The target is a bacterial addiction module toxin of the HicA family.

Target sequence: MPSLPVISASDAVRALQRLGFIVVRQRGSHIILRKGSQGCVVPNHREIKTGTLAGLLKQGGVSISDFINALSS

Starting minibinder sequence: SEEDKMIIWMAKLMIKQNIAYLEVNPELSVEQIRERYRKARRDMLKFFKDFGVDESRADIRESILRELKERFKEAIEEKKRELQ

Predicted structure:
Amino acid sequence: MPSLPVISASDAVRALQRLGFIVVRQRGSHIILRKGSQGCVVPNHREIKTGTLAGLLKQGGVSISDFINALSS
Amino acid sequence: SEEDKMIIWMAKLMIKQNIAYLEVNPELSVEQIRERYRKARRDMLKFFKDFGVDESRADIRESILRELKERFKEAIEEKKRELQ
């Protein structure tokens, strides 16, 4: 499995949107996305720590490889 | 109400993500898990402020904070059993 990069909230949101997530709420430090019954919360940080990113992807049912492919698309 | 259901859903996502964080970082010590709990609680309080979850929703706020605390208590107890 490739390692997750350190990325911004905007990069993470863009990749998740490419994977079918829709932003349903965004206020202050939290961006909430939904895909069907799945959801995730992206912290609105300039740099998201890789451990935090791994956790939100796991909660969202998103594989690391699919996410990395969506980042580079 | 539908807004209440949305607030609860979003807050439970945050709880689940914090538990998932513990799962993907299995090397964390008991004390580091406690530190993550304190951060998670601060983040949840900030979420309440940002999304307007005020005193009119006190029951929802207290229920969410109780669930967060209980989930972390469970994670700490499980970690202690792994360490004997």

All structures and binding outcomes here were computed, and none was measured.

Trial 1 made M10I+F47H in the starting binder, where M10 lay against target R25 and I32, and F47 grazed target H30. The mutations were predicted to compromise affinity severely. I10 kept I32 but lost R25, and H47 had no stable contact. The shorter, branched isoleucine may have lacked reach, though either change could have caused the loss.

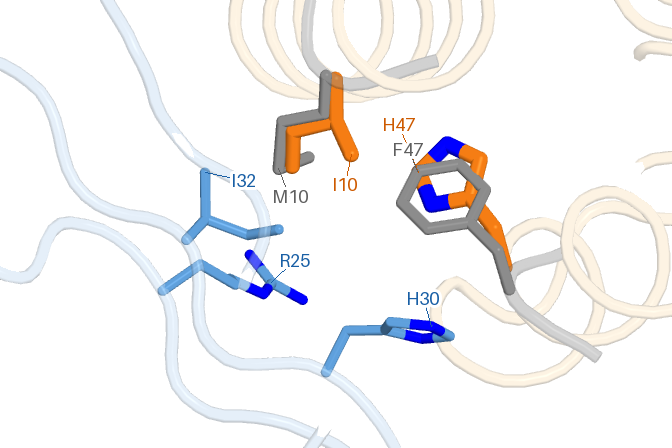
M10I+F47H near target R25, H30 and I32, with old side chains gray, new ones orange and target residues blue. Only one of the repeated predictions is pictured each time, with dashes for its possible hydrogen bonds; the text goes by what most predictions agree on, which may be fewer bonds.

Trial 2 introduced L13V+R36H. L13 had rested on target G39, C40 and V41, while R36 brushed target T52. The binder bearing both was predicted to stick better than the starting design and became the parent, the base for further mutations. V13 kept G39 and C40, H36 made no lasting contact, and binder D43 gained a hydrogen bond to target H30. A smaller side chain against the target strand may have let the helices settle differently, but neither mutation was tested alone.

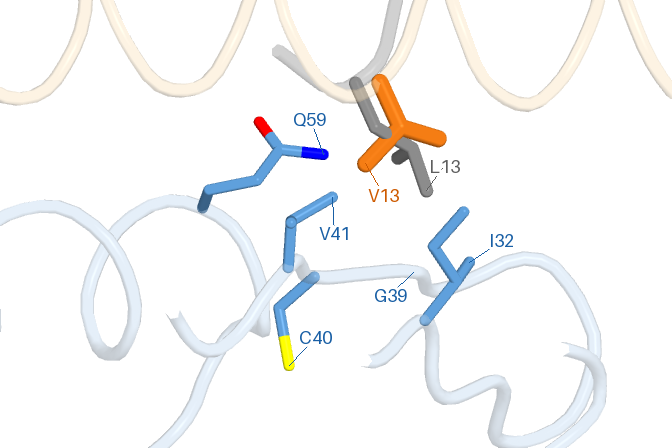
L13V beside target G39, C40 and V41.

Trial 3 combined A20Y+D43S. A20 had touched target K58 and Q59, and D43 had both packed against and hydrogen-bonded to target H30. When modeled, the pair appeared to impair binding greatly. Y20 added target G55, and S43 kept the hydrogen bond without the packing. Contacts shifted at binder V13 and V24, suggesting that the bulky ring displaced the first helix, although the serine may also have mattered.

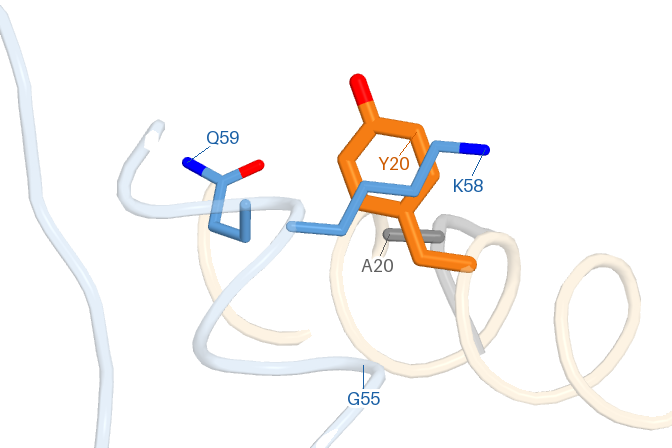
A20Y with target G55, K58 and Q59.

Trial 4 tested M10Q, at the methionine lying on target R25 and I32. Compared with the parent, its predicted binding was judged far worse. No reliable bound arrangement emerged. Glutamine is about as long as methionine, so its polar amide probably suited this nonpolar contact poorly.

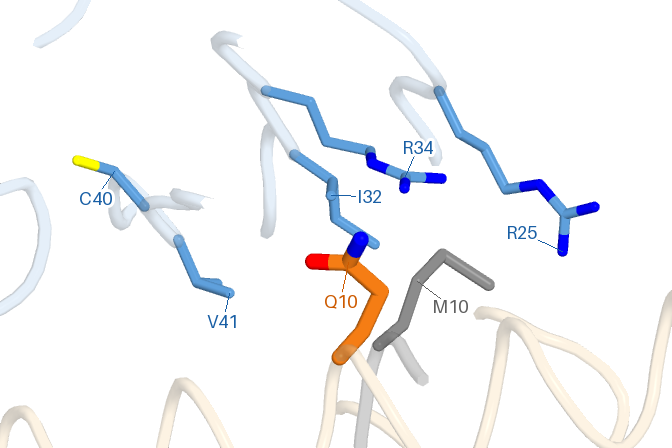
M10Q near target R25 and I32.

Trial 5 made E3V. E3 had formed a salt bridge with target R25 in the starting design but had no persistent contact in the parent. With E3V, the modeled complex seemed much more loosely bound. V3 made no stable contact either, and small shifts elsewhere did not explain the drop. Lost charge attraction or valine's low helix propensity may have contributed.

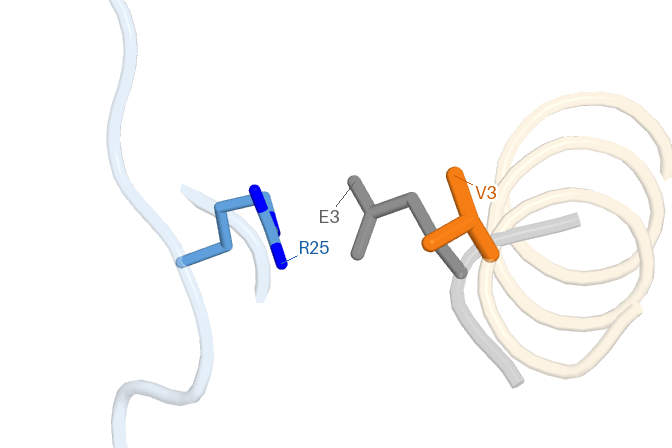
E3V and target R25.

Trial 6 introduced Q17I. Q17 had hydrogen-bonded to the backbone of target V41 and nestled against V41, L56 and Q59. The mutation was predicted to weaken affinity sharply. The variant could not be placed on the target with confidence, plausibly because an isoleucine side chain cannot make that hydrogen bond.

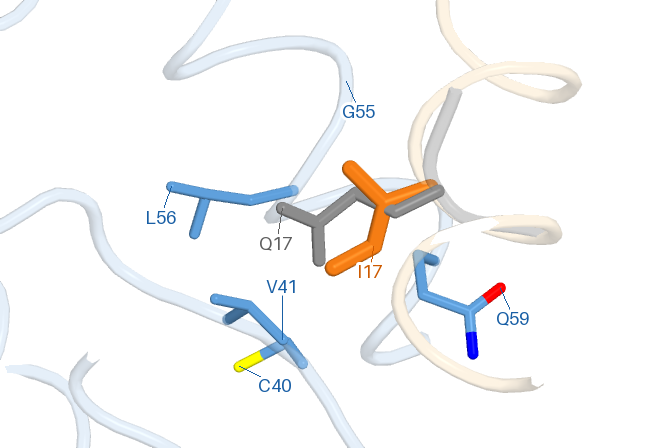
Q17I laid onto the parent's pose, near target V41, L56 and Q59.

Trial 7 made V13A, trimming the side chain that sat on target G39 and C40. This binder was expected to stick far worse than the parent. Its position on the target was uncertain, and alanine was probably too small to fill the space over the strand.

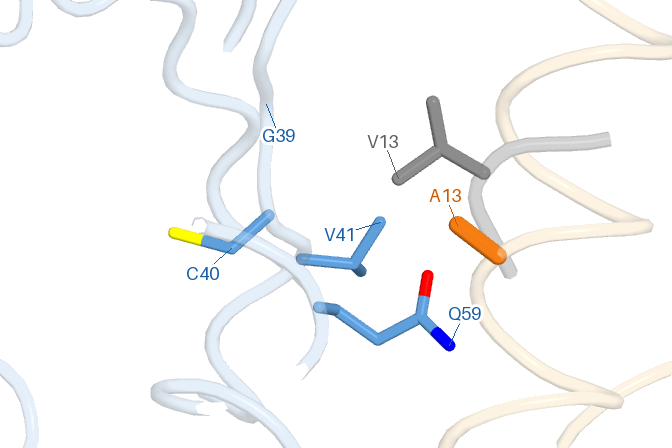
V13A beside target G39 and C40.

Trial 8 paired K16S+Q17W. K16 had only skimmed target Q59, while Q17 bonded to the target V41 backbone. In the model, the pair appeared to damage binding badly. No dependable pose was found. Tryptophan may have crowded the glutamine's site, though its effect could not be separated from the serine's.

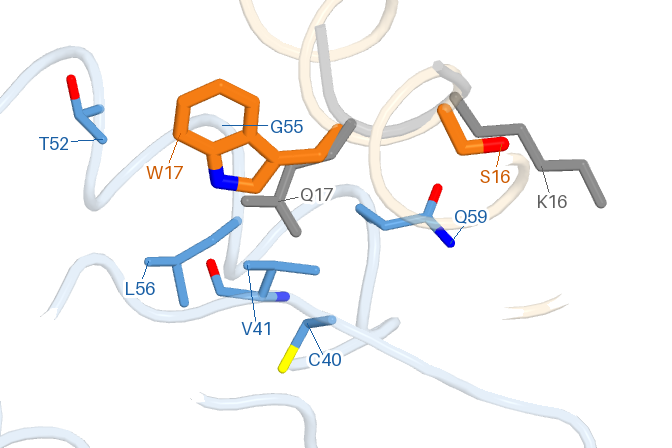
K16S+Q17W laid onto the parent's pose, near target V41, L56 and Q59.

Trial 9 tested E3W, again replacing the glutamate that lacked a stable contact. Against the parent, its computed binding was judged much poorer. W3 just reached target R25, and binder W9 lost target I32. Since two very different replacements both fared badly, the negative charge near this basic patch may have mattered even without direct contact.

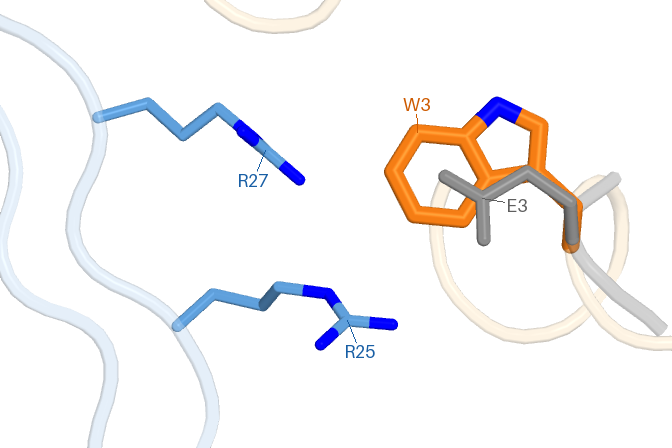
E3W near target R25 and R27.

Trial 10 made M10Q+V13N, at residues that had covered target R25 and I32, and G39 and C40, respectively. With both, the predicted complex seemed far looser. It had no well-defined arrangement. M10Q alone had done the same, so the asparagine's own effect remained unknown.

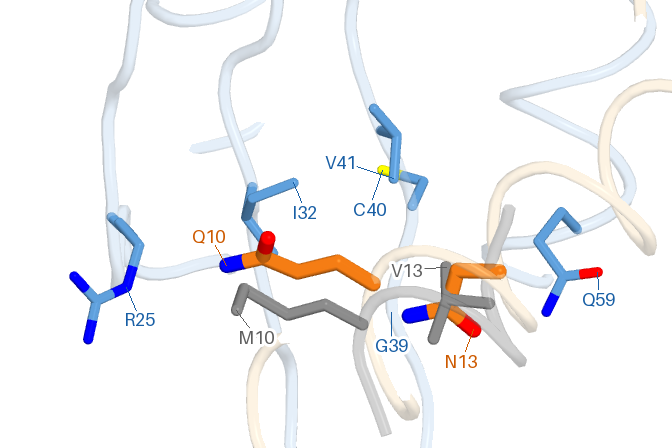
M10Q+V13N with target R25, I32, G39 and C40.

Trial 11 introduced D50E in the second helix, where D50 leaned on target R27. The mutation was predicted to boost affinity and was carried forward. E50 kept R27, added target G28, and hydrogen-bonded to the backbone of target S29 and the side chains of S29 and H30. The extra methylene probably brought the carboxylate within reach of this loop.

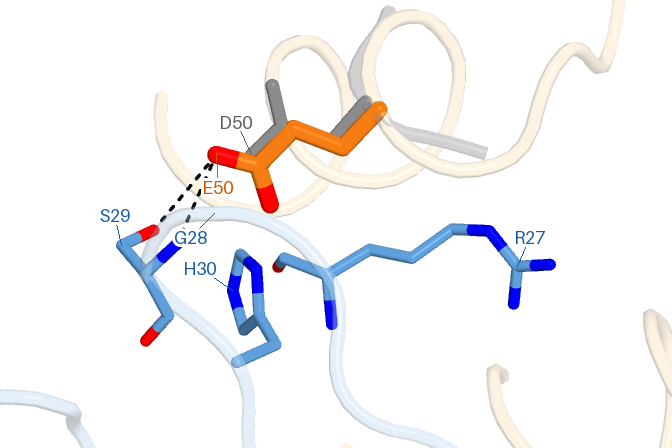
D50E beside target R27, G28, S29 and H30.

Trial 12 combined K16L+F47Y. K16 had lightly touched target Q59, as F47 had target H30 and I32. The resulting binder was predicted to stick much worse than the new parent. With no trustworthy pose, the cause was unclear. Either the lost charge or a hydroxyl added in a tight space could have been responsible.

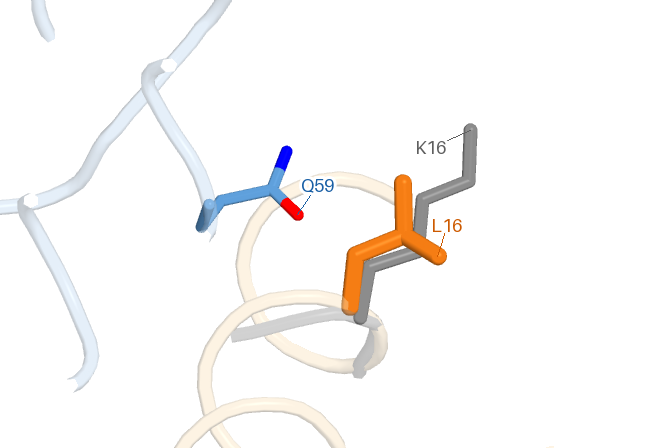
K16L laid onto the parent's pose, near target Q59.

Trial 13 made K16R at the lysine that grazed target Q59. As modeled, it appeared to leave binding about the same, and it was not kept. R16 lay against Q59 and hydrogen-bonded to it. Such a bond, if exposed, may gain little over bonds to water.

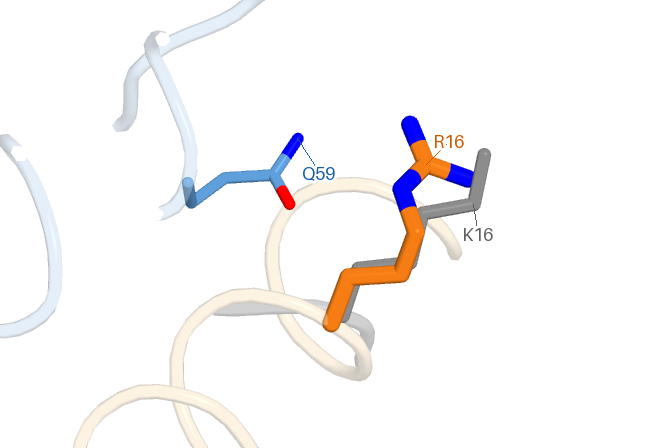
K16R and target Q59.

Trial 14 tested E23K, reversing the charge of a residue that formed a salt bridge with target K58. Its predicted binding was judged roughly equivalent to the parent's, and E23 stayed. K23 still lay against K58 without the bridge, suggesting that this ion pair contributed little.

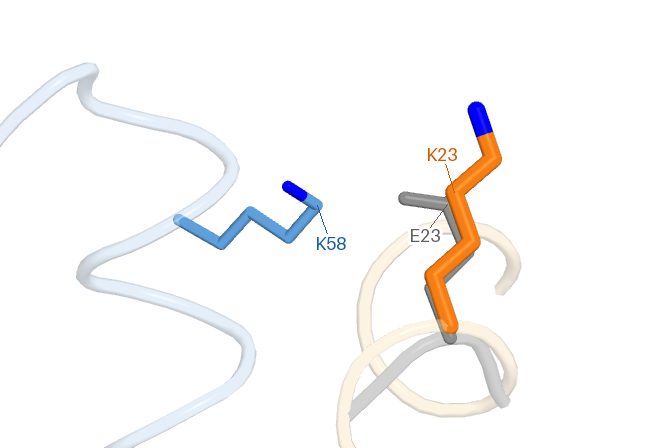
E23K and target K58.

Trial 15 introduced M14L in the first helix, where M14 touched target H30. With M14L, the modeled complex seemed more tightly bound, and this variant became the parent. L14 met target V41 instead, while binder F47 and F51 closed onto H30. The more compact leucine may have made room for those rings.

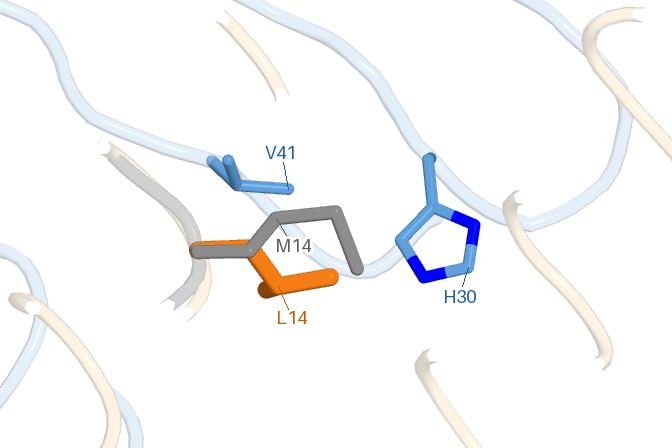
M14L near target H30 and V41.

Trial 16 made E50T. E50 had lain along target R27, G28 and S29, hydrogen-bonding to S29 and H30. The mutation was predicted to compromise affinity heavily. T50 only skimmed the loop, the bonds were gone, and binder D43 and F47 lost their packing against H30. Threonine presumably lacked both the reach and the carboxylate for this site.

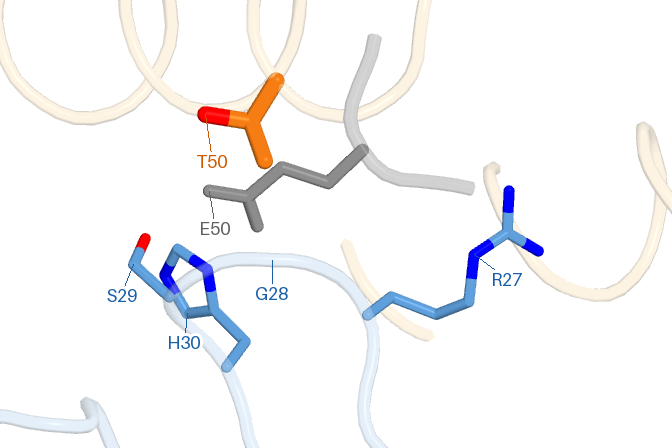
E50T beside target R27, G28, S29 and H30.

Trial 17 tested Q17Y, replacing the amide bonded to the target V41 backbone. The binder bearing it was expected to hold the target far more weakly than the parent. No convincing pose emerged. The ring probably could not fit while placing its hydroxyl where the amide had been.

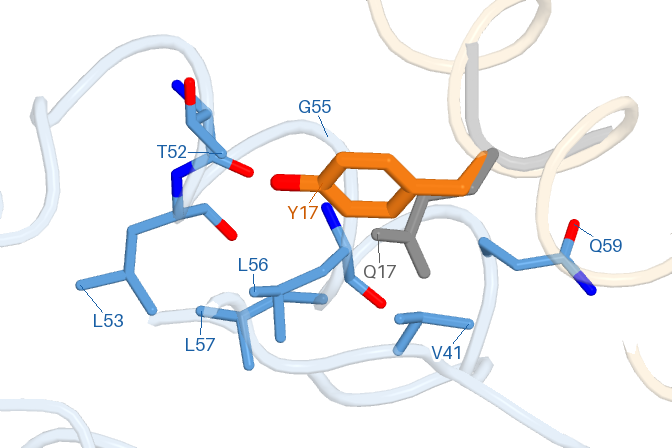
Q17Y laid onto the parent's pose, near target V41, L56 and Q59.

Trial 18 introduced A20D, at the alanine facing target K58 and Q59. In the model it appeared to impair binding. D20 kept K58 without forming a salt bridge and lost Q59. A carboxylate may have been costly to strip of water so close to the target helix, and aspartate also favors helices less than alanine does.

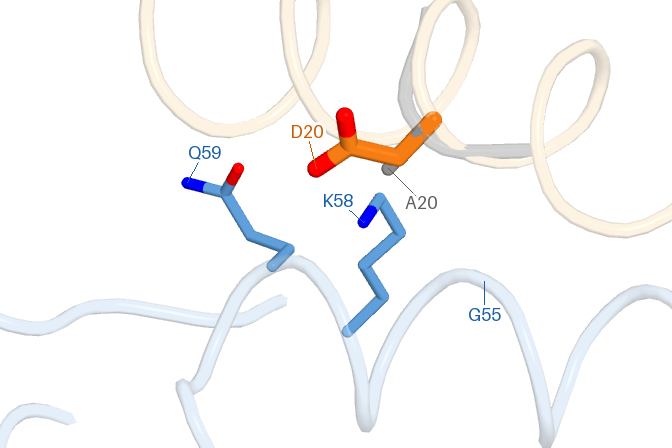
A20D with target G55, K58 and Q59.

Trial 19 made Q17H, at the glutamine set among target V41, L56 and Q59. Beside the parent's, its computed binding was judged far worse. It too could not be reliably placed. Histidine can form hydrogen bonds, so the site seemed to need glutamine's length and geometry as well as its polarity.

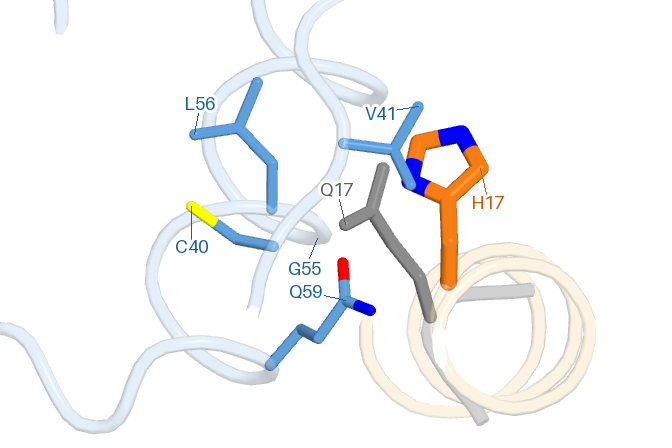
Q17H near target V41, L56 and Q59.

The best design came from trial 15, carried L13V+M14L+R36H+D50E, and was predicted to bind far better than the start, with a confidently modeled interface.

Final sequence: SEEDKMIIWMAKVLIKQNIAYLEVNPELSVEQIREHYRKARRDMLKFFKEFGVDESRADIRESILRELKERFKEAIEEKKRELQ

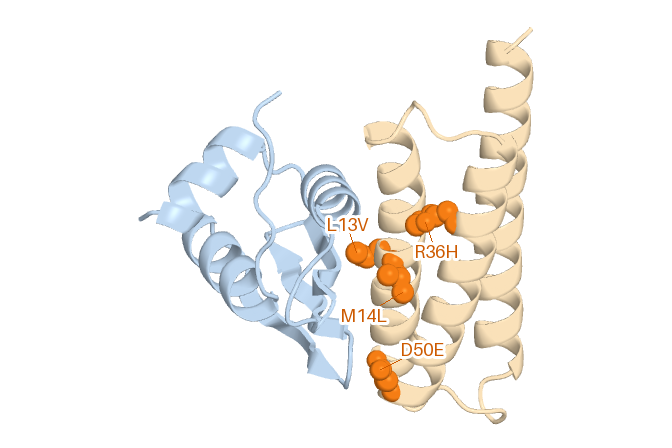
The final complex, with the target pale blue, the binder pale orange and side chains that differ from the start as orange spheres.

The predictions favored a binder with two polar anchors: Q17 bonded to the target V41 backbone, and E50 reaching target S29 and H30. Between them, they favored moderately sized nonpolar side chains on the target strands, with M10 on R25 and I32, V13 (which arrived together with H36) on G39 and C40, and L14 on V41. Binder D43, F47 and F51 surrounded target H30, and a small A20 suited the target helix. Binder W9, Y21 and V24 also made contacts but were never varied.

The models disfavored every replacement tried for binder Q17, threonine at 50, glutamine at 10, alanine at 13, aspartate and possibly bulk at 20, and hydrophobic replacements for E3. They were largely indifferent to the added hydrogen bond of K16R and the lost salt bridge of E23K.